# Tuning a minibinder against a trafficking protein particle complex subunit

The target is a trafficking protein particle complex subunit from Parabasalia.

Target sequence: MPVYNVMICNSSGGLIFSWSYNKDAPLLDSNEVIIIGSTLHSLHAISVAISPTPKSSGFTELECTTWKVSVLQTITGLKFMVFTDTGFVKSQELLKEIYGVYADYVLKNPFYHLDMPIANSCQKFVTEVASVVDKYGA

Starting minibinder: SSMSLEEILKILEDTIEVFEILEKELKKALEAMGGSDPELQRMLEQVQKYLEKKRKEKAEVEKAIAQ

This is the structural model for those sequences.
């Protein structure tokens, strides 16, 4: 499975969603995922703020030897992140699909507020994210 | 389903690599902000603490492999 984890951080840097492909043998423990996500969120924001050009999308990807994390920032300030194999080439397509699921199942929920954790109020989102990730498995 | 010590070592090495990149980028961001941003300083300290923890774990795994 080339996709290991999906994370969503709100505009304040808080973690509102985390999904792991293999809960029994995770690539990273939950604290590591939180620290990486929080740090990438802040580095992305600062990178964009201090960029000499508006073309900079900030920190969109961070890669170690065997895996990488890719970032999509929405216009509302959310950060969508996927952790994948380094050779995975469809990270931005996957992120856009996950954003589409978020828009359909979370944003359209009249009881959801932007900074709330997602999983407690929208189990359908969790199921649909897993389904989207499965399409990219191979 | 159990990981070997060598597989654990590889995961630790990759984790340390990522956190070292984060440390570098946080230091660059702090410098760009004039070296005195409390939020960035807190984040840098958090990353540095986690690196220390991971380096200790790596050393223990290396010791176990050598035996």
């Amino acid at each position: 499975m080339p996709v290991y984890n999906v994370m969503i951080c709100n505009s304040s840097g808080g973690l509102i969603f985390s999904w792991s492909y293999n809960k029994d043998a995770p690539l990273l423990d939950s604290n590591e995922v939180i620290i990486i996500g929080s740090t990438l969120h802040s580095l992305h924001a600062i990178s964009v703020a201090i960029s000499p050009t508006p073309k900079s999308s900030g920190f969109t990807e961070l890669e170690c030897t065997t895996w990488k994390v890719s970032v999509l920032q929405t216009i509302t300030g959310l950060k969508f992140m996927v952790f994948t194999d380094t050779g995975f080439v469809k990270s931005q397509e996957l992120l856009k699909e996950i954003y589409g699921v978020y828009a359909d199942y979370v944003l359209k929920n009249p009881f959801y507020h932007l900074d709330m954790p997602i999983a407690n109020s929208c189990q359908k989102f969790v199921t649909e994210v897993a389904s989207v990730v499965d399409k990219y498995g191979a | 389903s159990s990981m070997s010590l060598e597989e654990i070592l590889k995961i630790l090495e990759d984790t340390i690599e990522v956190f070292e990149i984060l440390e570098k980028e946080l230091k660059k961001a702090l410098e760009a902000m004039g070296g005195s941003d409390p939020e960035l300083q807190r984040m840098l300290e958090q990353v540095q603490k986690y690196l220390e923890k991971k380096r200790k774990e790596k050393a223990e795994v290396e010791k176990a492999i050598a035996q």

All structures and binding outcomes here come from computational prediction, not from measurement.

## Candidate 1

True or false: E25→F with L26→Q would boost the starting binder's predicted affinity.

Result: False; predicted affinity falls sharply. In the binder's first helix, E25 lies against target L43 and F59, and L26 against target T39 and L43. The variant cannot be placed reliably. Added bulk at 25 or added polarity at 26 could be responsible. The starting design remains the running best.

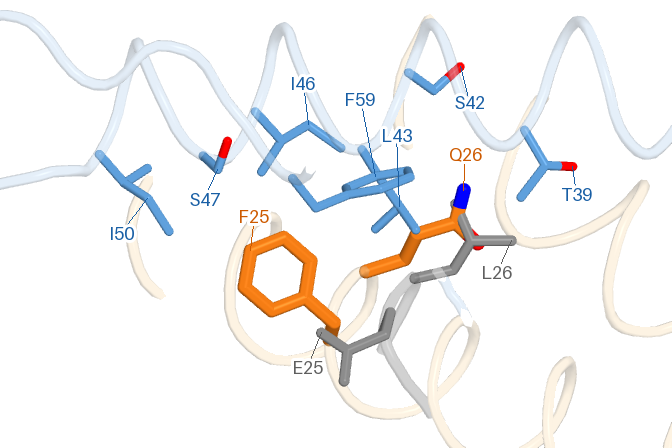
E25→F and L26→Q near target T39, L43 and F59, with old side chains gray, new ones orange and target residues blue. These views use one predicted model apiece and draw its polar contacts as dashes; the text follows the consensus of the predictions, so the two can differ.

## Candidate 2

Does I11→K with V18→I tend to improve or spoil predicted binding?

Result: It tends to improve it. In the first helix, I11 only grazes target L27, whereas K11 hydrogen-bonds to the backbone of target A25 and rests against P26 and L27. The larger I18 keeps target I36 and W67, trading L62 and C64 for P26. Both substitutions engage the same target loop, so either could contribute. Both are carried forward.

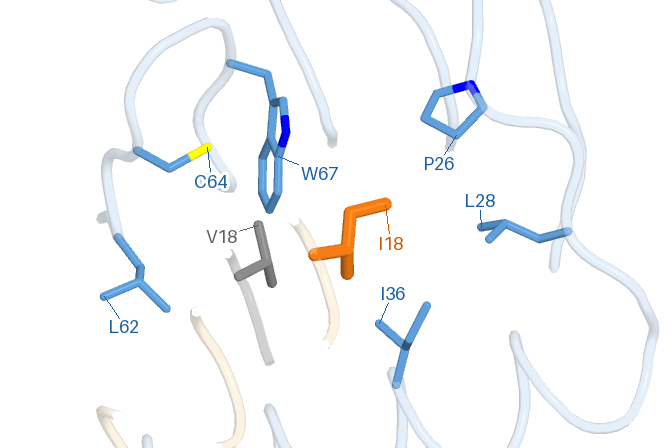
V18→I among target P26, I36, L62, C64 and W67.

## Candidate 3

Judge the variant with E17→K and E25→D: does predicted binding drop?

Result: Yes, steeply, and no dependable binding arrangement emerges. Binder E17 only skims target residues C64 to W67, while E25 lies along target L43 and L62. Aspartate may be too short to cover those leucines, but the charge reversal at 17 could also matter. Neither is kept.

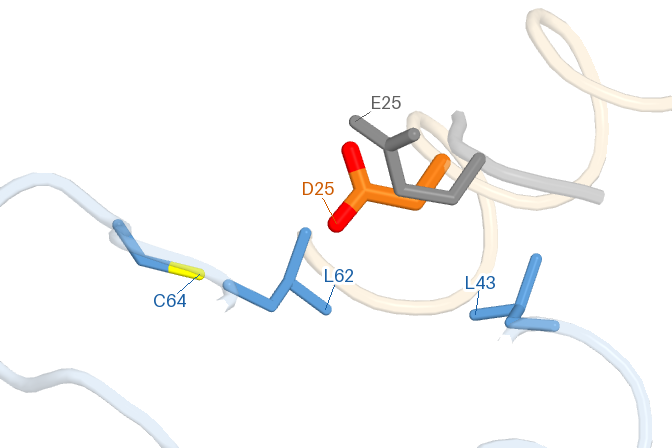
E25→D beside target L43, L62 and C64.

## Candidate 4

Would the binder be expected to bind better or worse after E17→D?

Result: Neither; the prediction is similar. The shorter acid gives up the binder's faint contact with target C64 to W67, which suggests that contact is worth little here. The running best keeps E17.

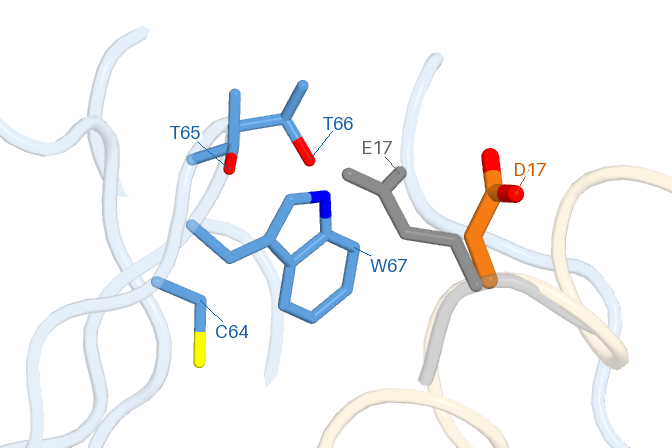
E17→D near target C64, T65, T66 and W67.

## Candidate 5

True or false: T15→I with L26→W would outperform the running best in predicted binding.

Result: False; it is predicted to underperform badly, with no trustworthy placement on the target. Binder T15 sits against target L28, and L26 against target T39 and L43. Tryptophan may overcrowd a site that fits leucine, though the loss of the hydroxyl at 15 cannot be excluded. Both are discarded.

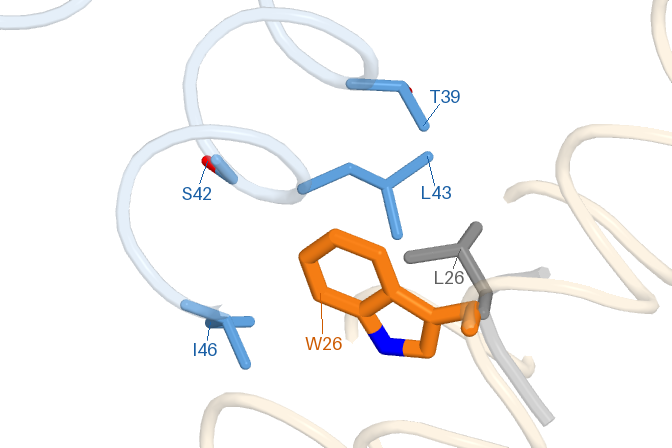
L26→W beside target T39, S42, L43 and I46.

## Candidate 6

Is E17→L with I18→V likely to boost modelled affinity?

Result: No, modelled affinity goes down. Binder L17 gains a hold on target T66, but V18, retaining target I36 and W67, no longer reaches P26. Isoleucine's extra carbon may help bridge this hydrophobic patch, although the substitution at 17 clouds the comparison. The running best is unchanged.

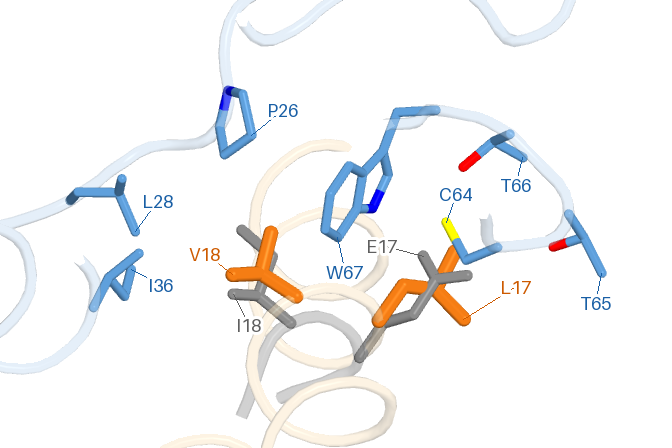
I18→V and E17→L near target P26, I36, T66 and W67.

## Candidate 7

Does L22→H with L40→A tend to strengthen or spoil predicted binding?

Result: It spoils it severely, leaving the modelled complex uncertain. Binder L22 nestles against target I36, T39 and L40, while the binder's own L40, in its second helix, meets target I46. A polar ring at 22 and a shortened side chain at 40 could each weaken hydrophobic packing. Both leucines stay.

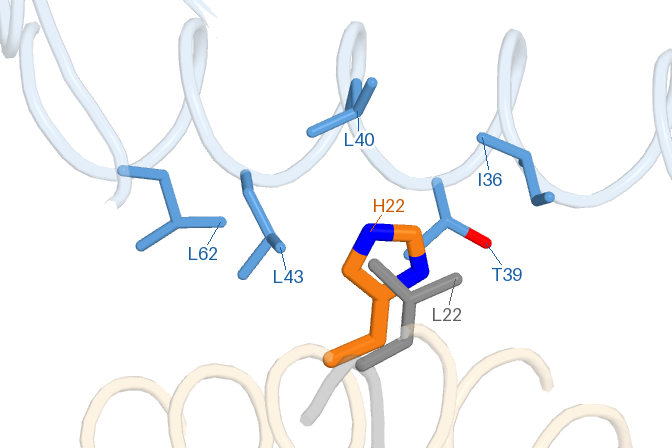
L22→H among target I36, T39, L40, L43 and L62.

## Candidate 8

Judge the I21→L variant: does predicted binding fall?

Result: No, it climbs. In the first helix, I21 touches target C64 and W67, whereas L21 lies along target L62, E63 and C64. Binder E17 also gains hydrogen bonds to target T65. The two side chains are the same size, so leucine's different branching probably fits this surface better. L21 joins the running best.

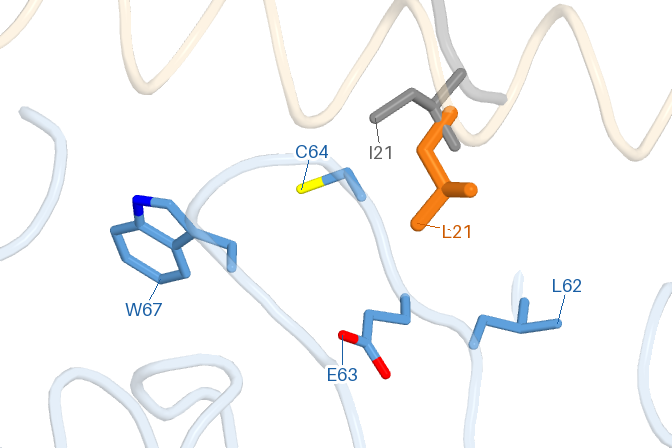
I21→L beside target L62, E63, C64 and W67.

## Candidate 9

Is binding expected to be better or worse after M43→Q and K54→R?

Result: Better, by the prediction. In the second helix, M43 rests against target S38, T39 and S42, while Q43 hydrogen-bonds to the S38 backbone and to S42. An amide plausibly suits this hydroxyl-rich patch. R54 preserves the lysine's salt bridge with target E32 and adds a hydrogen bond to the backbone of target L27, which binder L12 and T15 now also engage. The credit cannot be divided, and both substitutions are kept.

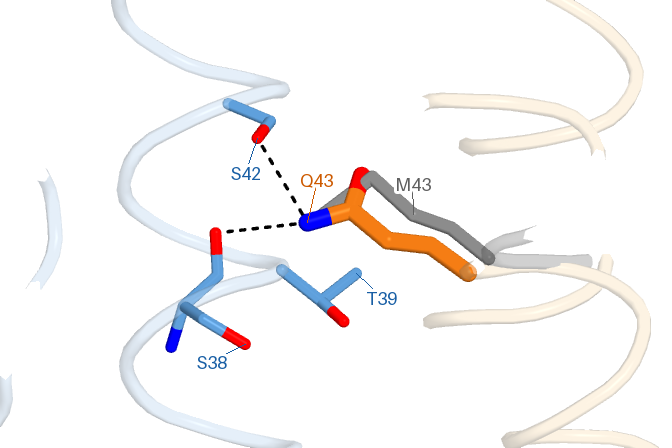
M43→Q beside target S38, T39 and S42.

## Candidate 10

True or false: the K24→R variant would beat the running best in predicted binding.

Result: False; the two roughly tie. Binder K24 has no lasting contact with the target, and arginine merely brushes target C64. Preserving the charge at this peripheral first-helix position seems to change little. K24 stays.

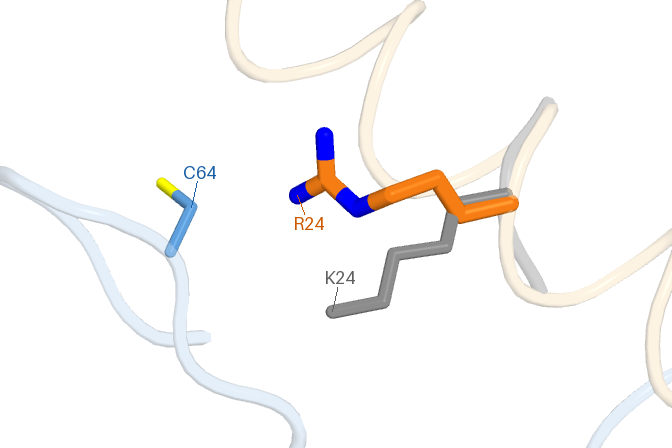
K24→R near target C64.

## Candidate 11

True or false: D14→F would raise predicted affinity.

Result: True, predicted affinity goes up. Binder D14 touches only target P26, while F14 fits against target Y4, P26 and W67. These ring-shaped side chains likely favor a nonpolar partner over a charged one. Binder K10 also gains a salt bridge with target D24, and I18 reaches target F83. F14 is carried forward.

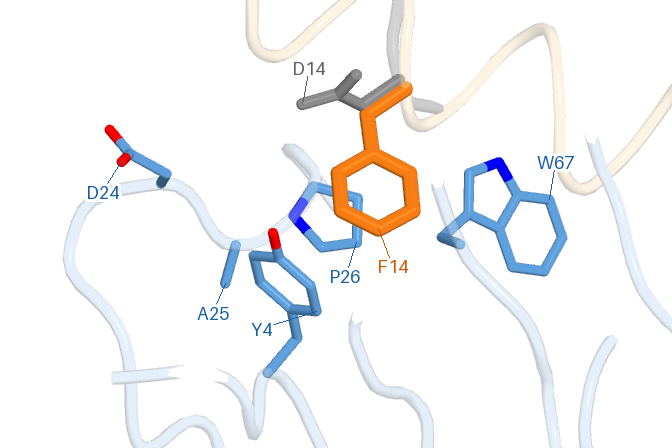
D14→F among target Y4, P26 and W67.

## Candidate 12

Does F14→M with Y50→S tend to help or harm predicted binding?

Result: It seems to do neither. Binder M14 keeps the contacts with target Y4, P26 and W67 and adds a backbone hydrogen bond to W67. In the second helix, Y50 covers target E32 and I35, while S50 retains only E32. That loss appears tolerable in this combination. The running best is unchanged.

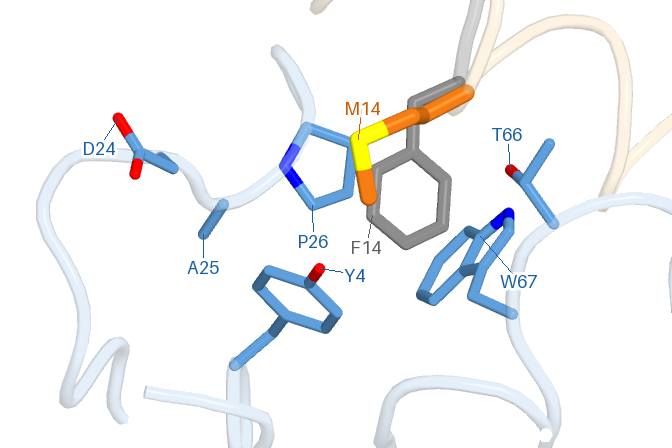
F14→M near target Y4, P26, T66 and W67.

## Candidate 13

Judge F14→M on its own: does predicted binding drop?

Result: No, it holds steady. Methionine again meets target Y4, P26 and W67, suggesting that this site rewards a large hydrophobic side chain without requiring an aromatic ring. Since the outcome is similar with or without Y50→S, the binder's tyrosine probably contributes little. F14 stays.

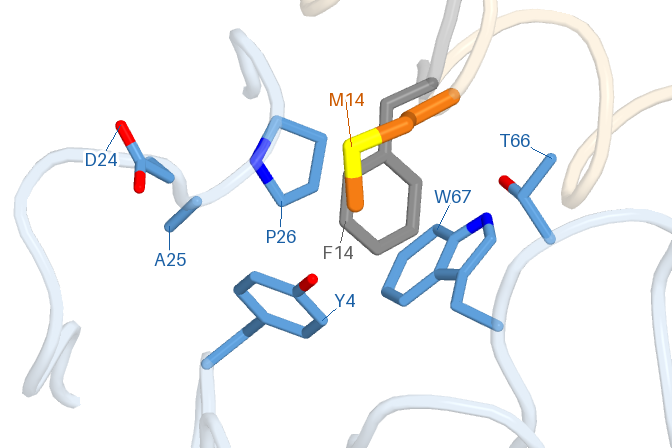
F14→M beside target Y4, D24, A25, P26 and W67.

## Candidate 14

Would predicted binding be better or worse after Q43→E and R54→I?

Result: Much worse. Binder E43 still hydrogen-bonds to target S42 but loses the S38 backbone, as might be expected without the amide's hydrogen-bond donor. I54 loses the arginine's grip on target L27 and E32, and binder K11 shifts from the backbone of target K23 and A25 toward E32. Either substitution could drive the decline, and neither is kept.

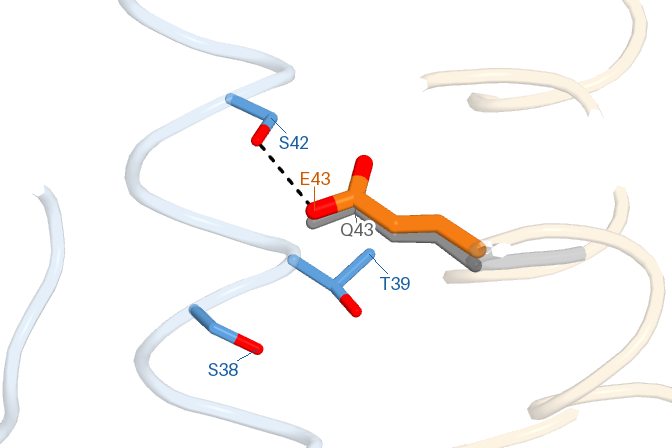
Q43→E beside target S38, T39 and S42.

## Candidate 15

True or false: the E39→N variant would outdo the running best in modelled binding.

Result: False; they come out about even. Binder E39, in the second helix, makes no consistent contact, and asparagine only just reaches target S42. The position probably lies too far toward the edge to matter much. E39 stays.

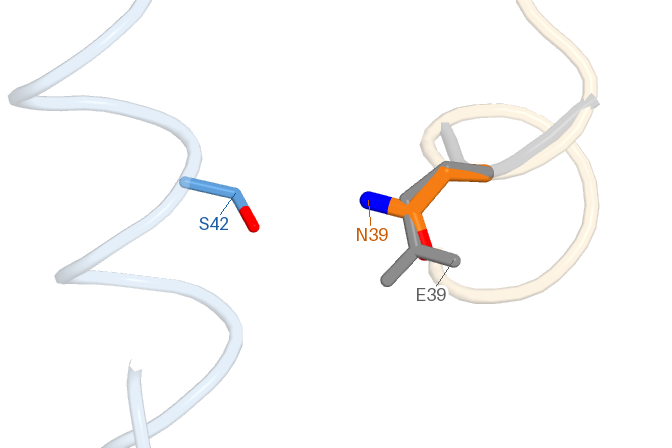
E39→N near target S42.

## Candidate 16

True or false: K11→I would boost predicted affinity.

Result: False; predicted affinity plunges. Binder K11 hydrogen-bonds to the backbone of target K23, A25 and L27. Isoleucine touches P26 and L27 but makes none of those bonds, and the salt bridge between binder K10 and target D24 disappears. This single substitution suggests that lysine's long, charged side chain anchors the target loop. K11 is retained.

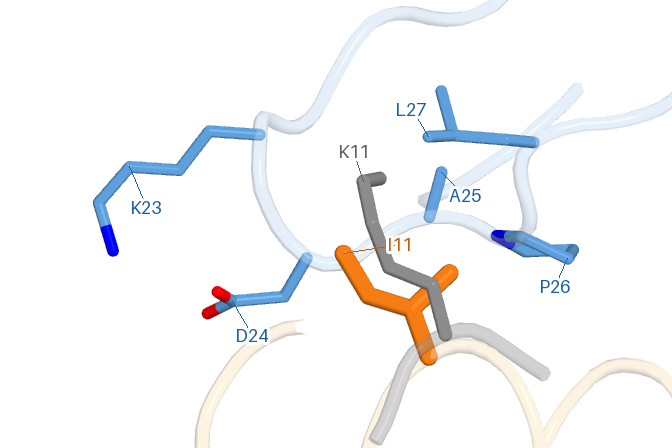
K11→I beside the target loop from K23 to L27.

## Candidate 17

Does I18→D with A32→D tend to improve or spoil predicted binding?

Result: It tends to spoil it. Binder I18 contacts target P26, I36, W67 and F83, but D18 keeps only W67. At the far end of the first helix, D32 presses against target I50, which alanine scarcely reaches. Both substitutions put a charge beside nonpolar surface, and position 18 is the likelier, though unproven, cause. Neither is kept.

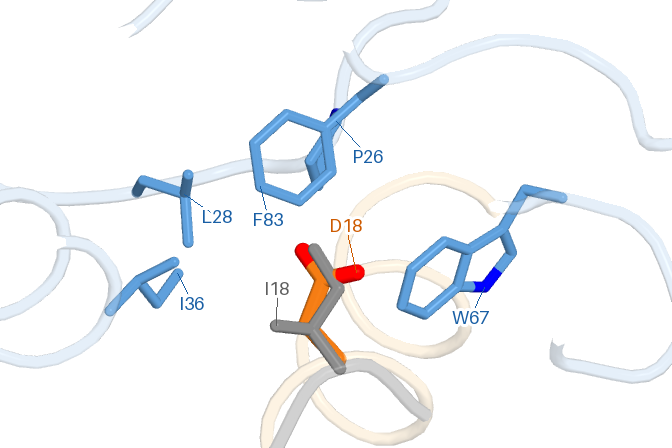
I18→D among target P26, I36, W67 and F83.

## What the predictions favor

The best design overall is candidate 11, carrying I11→K, D14→F, V18→I, I21→L, M43→Q and K54→R. It is predicted to bind far better than the start, with a confidently modelled interface.

Final sequence: SSMSLEEILKKLEFTIEIFELLEKELKKALEAMGGSDPELQRQLEQVQKYLEKRRKEKAEVEKAIAQ

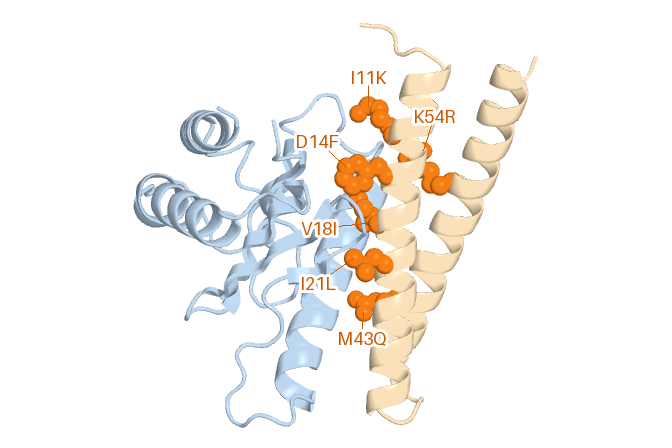
The final complex, with the target pale blue, the binder pale orange and side chains that differ from the start as orange spheres.

The predictions favor a hydrophobic stripe along the binder's first helix. Single substitutions support phenylalanine or methionine at 14, against target Y4, P26 and W67, and leucine at 21, beside target L62 and C64. Paired substitutions suggest keeping binder I18, L22 and L26, which together cover target I36, T39 and L43.

Around that stripe, the models favor well-placed hydrogen-bond donors. The clearest is binder K11, which grips the backbone of the target loop around A25. Binder Q43, facing target S38 and S42, and R54, bridging target L27 and E32, are supported as a pair.

Binder positions 24, 39 and 50 tolerate the substitutions tried, and 17 accepts aspartate. The predictions argue against isoleucine at 11 and aspartate at 14. Less certainly, they discourage shrinking or charging 18, making 22 or 26 polar, enlarging 26, replacing E25 or L40, and removing the donors at 43 and 54.